Reading the interface of a minibinder against a Cof-type hydrolase

The target, a Cof-type HAD-IIB family hydrolase from Eubacteriales: MAVKIITLDLDGTLMSPDHLTVSQENKDALRAAHEKGVKIAVATGRTLAIMGDVCTQVPQVDYIIHSNGAGVVDRKTGERLYSNLMSWDFSEKIIDFLNTKPCFYELYVDGKSYVQEDRAPYFITDVLPKEFIDALMDRMEVCTDAKAAIFGKDVEKITVYSNDSAAAKELRAYFESMTDKICFDSSLPGDGNMEMTKIGVDKGTALKGMCDVLGIDASEAMAVGDAGNDVSMLKVAGYSVAMGNGTDEVKEAAKYITLTNAESGVAAAVKKFVLGQD

The starting binder, 92 residues long: MSEKEKEILKKVSEFFVKLFKDFIEMMKKEGKRDISEDEFYERLIEEAAKRIKEFRKEFPDEDKELYDKIMKFVVNLFRSKFPYLLEELKNQ

The target site includes loop residues D11, H19, L20, R46, I50, V127 and P189, and helical residues D53, T56, F132 and L136. Binder helix 3 makes most of the starting contacts. Every structure and outcome here comes from calculation, with nothing measured.

Each candidate is made from and compared with the reference, the best design so far. Mutated residues are the binder's, and the partners they touch are the target's.

1. What follows from L9F and K50R? L9 in helix 1 rests on target V127, while K50 in helix 2 has no steady partner. Result: The candidate is a better predicted binder and becomes the reference. F9 reaches both V127 and P189, and R50 remains unengaged, so the larger nonpolar ring is the likelier cause.

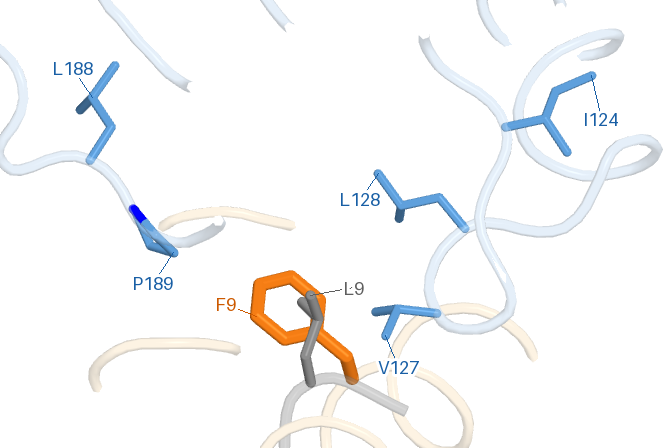
L9F beside target V127 and P189, with the old side chain gray, the new one orange and target residues blue. These views use one predicted model apiece and draw its polar contacts as dashes; the description keeps to bonds found in a majority of the models.

2. How do A48M, M71I, K72R and L77V fare? A48 grazes target L20. In helix 3, M71 grazes H19, K72 meets D11 and H19, and L77 meets F132 and L136. Result: Computed binding goes down. M48, R72 and V77 all add contacts, but I71 leaves H19, and binder N76 and Y84 lose hydrogen bonds. Those losses may outweigh the gains.

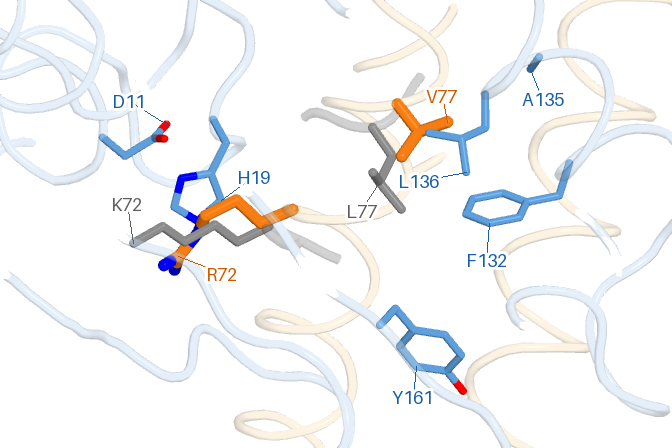
L77V and K72R with target D11, H19, F132 and L136.

3. What about V17Y, R79Y and Y84Q? V17 touches target F132, and Y84 hydrogen-bonds to the R139 backbone. R79, in helix 3, forms a salt bridge with D53 and a hydrogen bond to the H19 backbone. Result: The calculation disfavors them. Y17 adds E131, but Q84 only brushes A135, and Y79 packs against L20 and D53 without either polar link, a plausible cost.

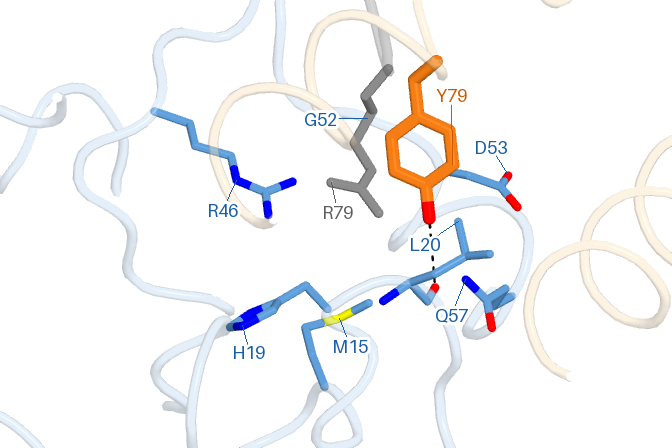
R79Y among target H19, L20, R46 and D53.

4. Do F9M, Y41S, V74W and V75S help or hurt? F9 touches target V127 and P189, and Y41 in helix 2 covers G52, D53 and T56. V74 and V75 skim F132 and H19, respectively. Result: They are predicted to weaken binding. W74 and S75 gain contacts, but M9 trades P189 for G190, and S41 hardly reaches D53. Removing two well-seated rings probably costs packing.

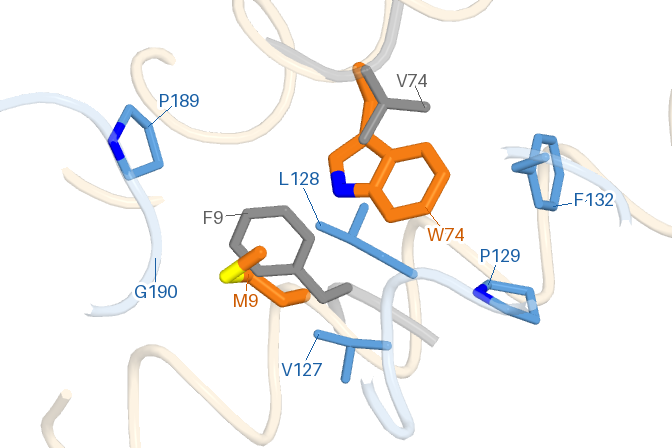
F9M and V74W near target V127, L128, F132 and P189.

5. Where do E42L, I45V and K81L lead? In helix 2, E42 has no steady partner and I45 meets target L20, D53 and Q57. K81 lies against A135, L136 and R139. Result: Computed binding goes up, and all three are kept. L42 reaches T56 and Q57, V45 meets L20 and T21, and L81 settles on F132, A135 and L136. Leucine likely suits that nonpolar patch better than lysine, though no mutation is isolated.

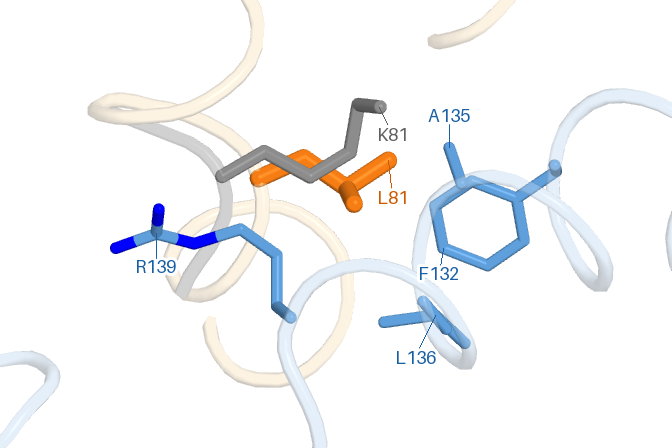
K81L against target F132, A135, L136 and R139.

6. What happens with M1A and F82L? M1, at the binder's tip, touches target V127 and hydrogen-bonds through its backbone to D191. F82 leans on D53. Result: This is a poorer predicted binder. Neither smaller residue holds a steady contact, suggesting that reach matters at one or both positions.

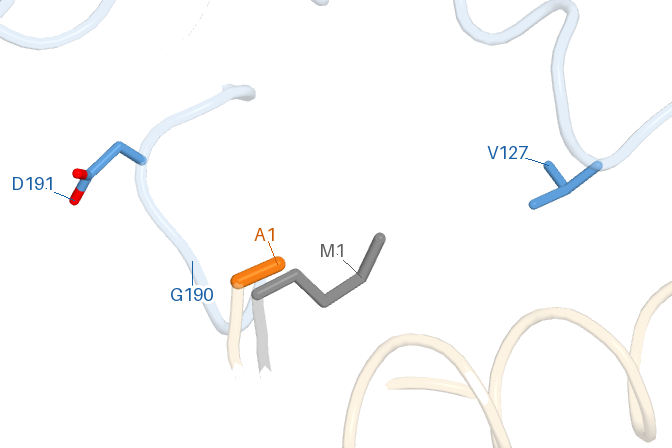
M1A near target V127, G190 and D191.

7. And F73S, N76S and L77K, all in helix 3? F73 touches target N193, N76 hydrogen-bonds to R46 and meets I50, and L77 lies on F132 and L136. Result: The set is predicted to be harmful. S73 touches P189, S76 loses the hydrogen bond, and K77 only skims L136 and N193. A charge probably fits poorly where leucine met nonpolar partners.

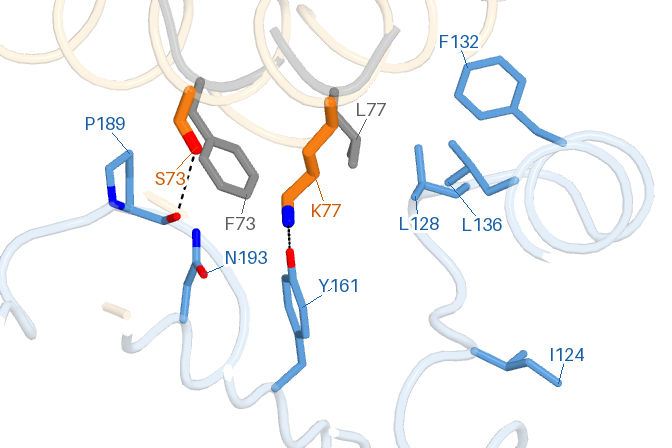
F73S and L77K with target F132, L136, P189 and N193.

8. What comes of D68L and K72S? D68 hydrogen-bonds to target H19, and K72 lies against D11 and H19. Result: Computed binding falls sharply. Both replacements make only glancing contact, and binder N76 loses its bond to R46. This polar loop seems to need partners that can reach it and hydrogen-bond.

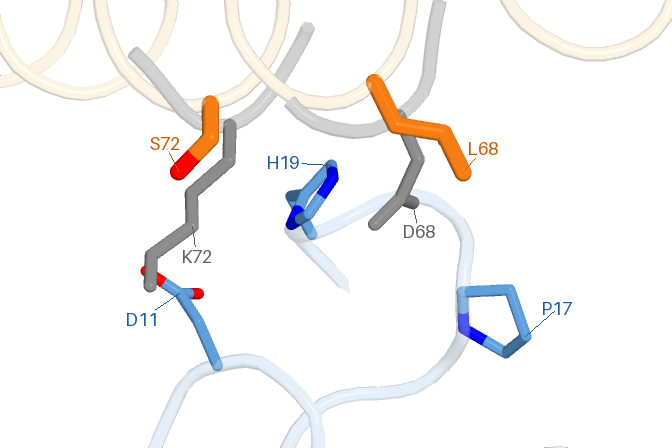
K72S and D68L beside target D11, P17 and H19.

9. How does the interface take R56K, K69Q, M71L and S80L? R56 has no steady partner. K69 grazes target S187, M71 grazes H19, and S80 grazes I50, L136 and R139. Result: The calculation favors this candidate, which becomes the reference. K56 stays free, Q69 bonds to the S187 backbone, and L71 packs against H19. L80 spans I50 and L136 while its backbone bonds to R139. Firming up these loose contacts probably explains the gain.

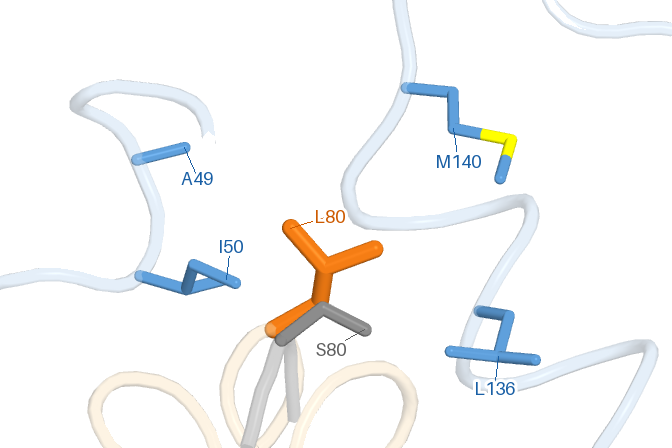
S80L among target A49, I50, L136 and M140.

10. What do E14G, L71Y, F73L and R79M do? E14 is unengaged, L71 touches target H19, F73 meets Y161 and L188, and R79 links D53 with H19. Result: They are predicted to weaken binding greatly. G14 stays free and Y71 bonds to the D18 backbone, but L73 loses Y161. Uncharged M79 gives up both polar links, again a likely cost.

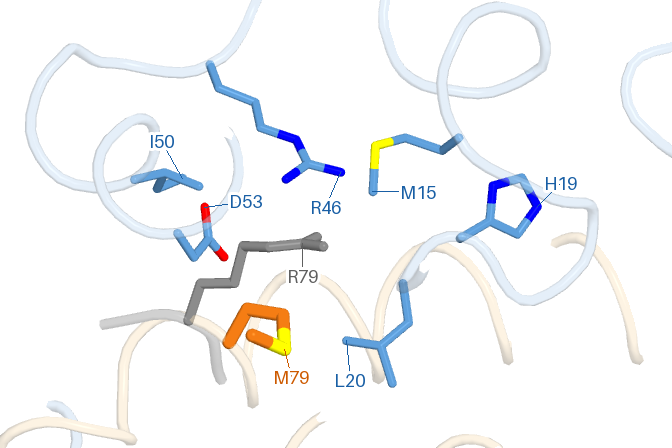
R79M with target H19, L20, R46 and D53.

11. Do K6R, S13G and N76D matter? In helix 1, K6 forms a salt bridge with target D126 and S13 bonds to the V127 backbone. N76 hydrogen-bonds to D11 and R46. Result: Computed binding is about level, and the reference stays. R6 keeps the bridge, while G13 loses its bond. D76 pairs with R46 but sits near the like charge of D11, effects that may cancel.

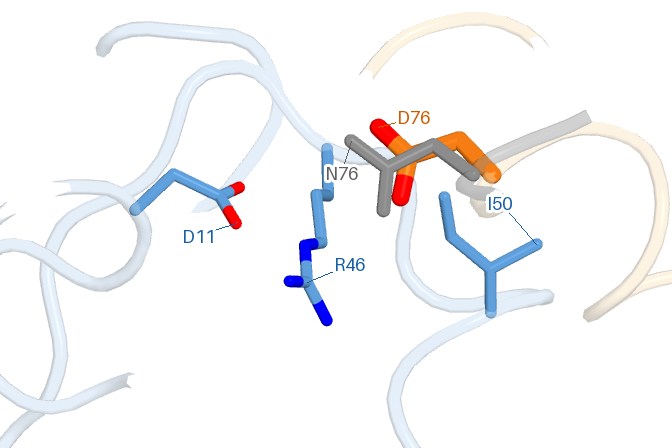
N76D with target D11, R46 and I50.

12. What of M1Q, K21R, L66R and L80V? M1 touches target V127 and P189, K21 brushes E131, L66 meets P189, and L80 spans I50 and L136. Result: The candidate is a poorer predicted binder. R21 gains a salt bridge with E131 and V80 keeps both nonpolar partners, but Q1 and R66 disengage. Lost nonpolar cover around P189 may be responsible.

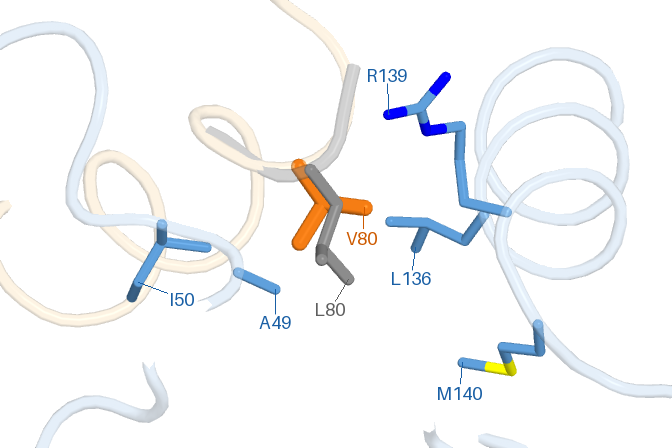
L80V near target I50, L136 and R139.

13. How do K10V and Q69F compare? K10 skims target V127, while Q69 bonds to the S187 backbone and touches P189. Result: They are predicted to be harmless, without displacing the reference. V10 meets V127, and F69 lies along S187, L188 and P189. Added packing may offset the lost hydrogen bonds.

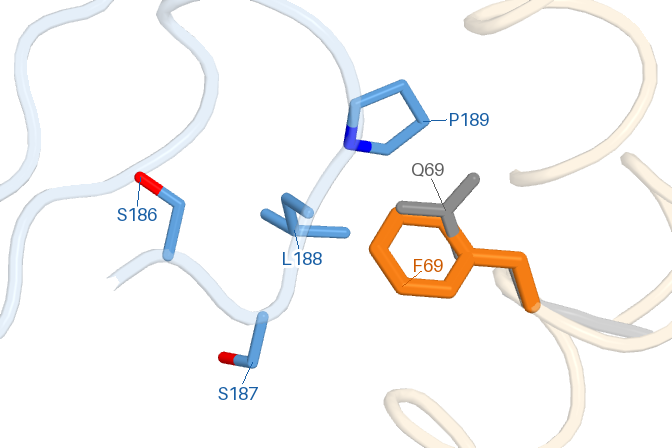
Q69F along target S187, L188 and P189.

14. What is the effect of V45N, L77Y and R79Q? V45 meets target L20, T21 and D53, L77 touches L136, and R79 links D53 with H19. Result: The calculation strongly disfavors them. N45, Y77 and Q79 hydrogen-bond to D53, E106 and R46, respectively. These bonds apparently cannot replace the arginine's links and the valine's packing.

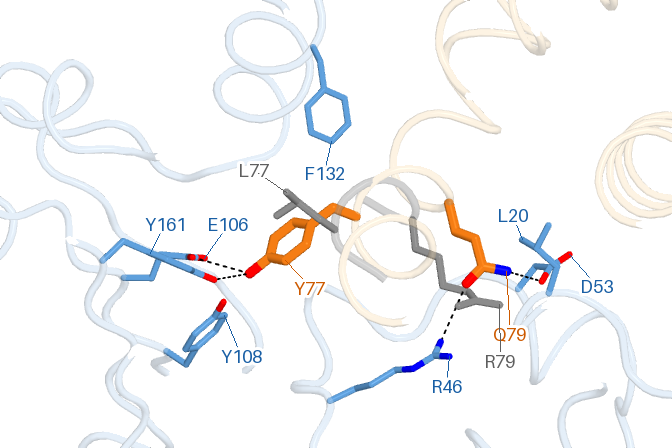
R79Q and L77Y with target L20, R46, D53 and E106.

15. What if K72L joins N76R? K72 touches target D11 and H19, and N76 bonds to D11 and R46. Result: Computed binding drops. L72 keeps both contacts but has no charge to complement D11. R76 pairs with D11 yet sits close to positive R46. Either change could be the cause.

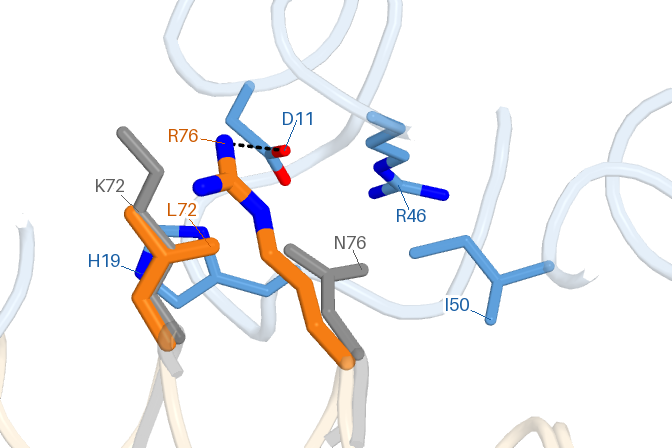
N76R and K72L among target D11, H19, R46 and I50.

16. How does E14N go with N76D? E14 has no steady partner, and N76 bonds to target D11 and R46. Result: Predicted binding barely moves, so the reference stands. N14 only grazes P129. D76 again pairs with R46 near D11, consistent with attraction balancing repulsion.

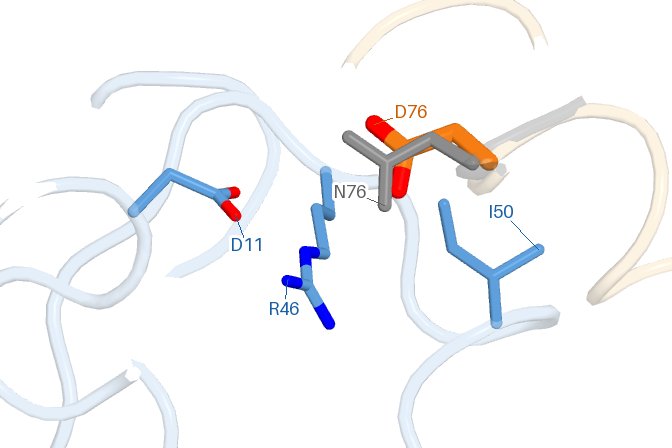
N76D beside target D11, R46 and I50.

17. What about L80V with L81I? L80 spans target I50 and L136, and L81 covers F132, A135 and L136. Result: Computed binding is essentially unchanged, and neither is kept. Both retain those partners, so the patch seems tolerant of branched nonpolar shapes. This also points to the other mutations as the trouble in candidate 12.

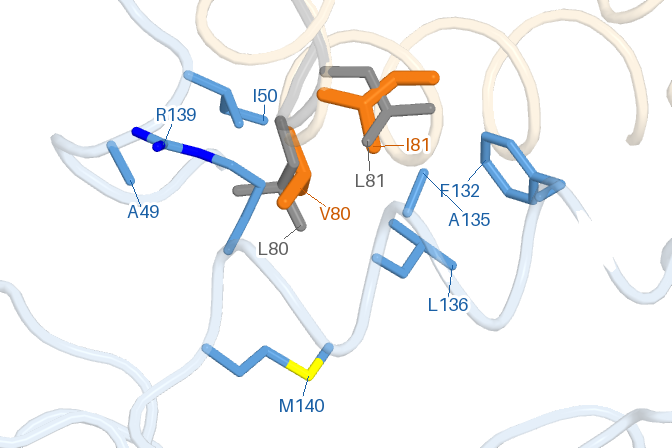
L81I and L80V against target I50, F132, A135 and L136.

The best design is candidate 9, a far better predicted binder than the start. It carries L9F, E42L, I45V, K50R, R56K, K69Q, M71L, S80L and K81L.

Its sequence: MSEKEKEIFKKVSEFFVKLFKDFIEMMKKEGKRDISEDEFYLRLVEEAARRIKEFKKEFPDEDKELYDQILKFVVNLFRLLFPYLLEELKNQ

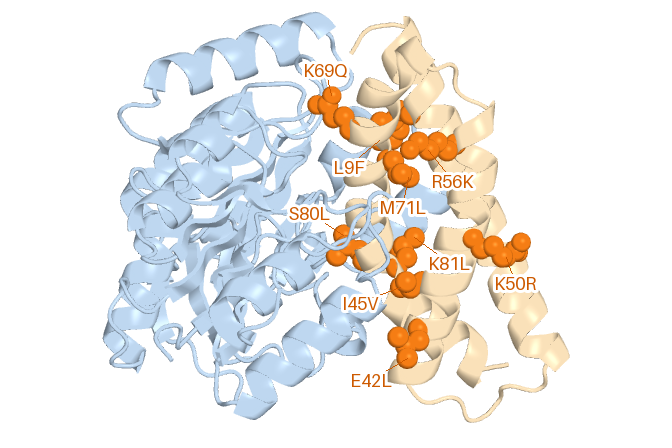
The final complex, with the target pale blue, the binder pale orange and side chains that differ from the start as orange spheres.

Since mutations come in groups, what this target wants is inferred from patterns. The predictions favor nonpolar cover of the target's V127 and P189 loops by binder M1, F9 and L66, and of the region around target I50, F132 and L136 by aliphatic residues at binder positions 77, 80 and 81. They also favor keeping binder Y41, L42 and V45 near the target's D53 helix, and F73 against target Y161 and L188.

The polar part of the site calls for matched partners: binder R79 for target D53 and the H19 backbone, binder D68 and K72 for target H19 and D11, and asparagine or aspartate at binder position 76 for target R46. The calculations disfavor candidates that replace R79 or K72, shrink well-seated rings, or put charges on nonpolar patches, even when new contacts appear elsewhere.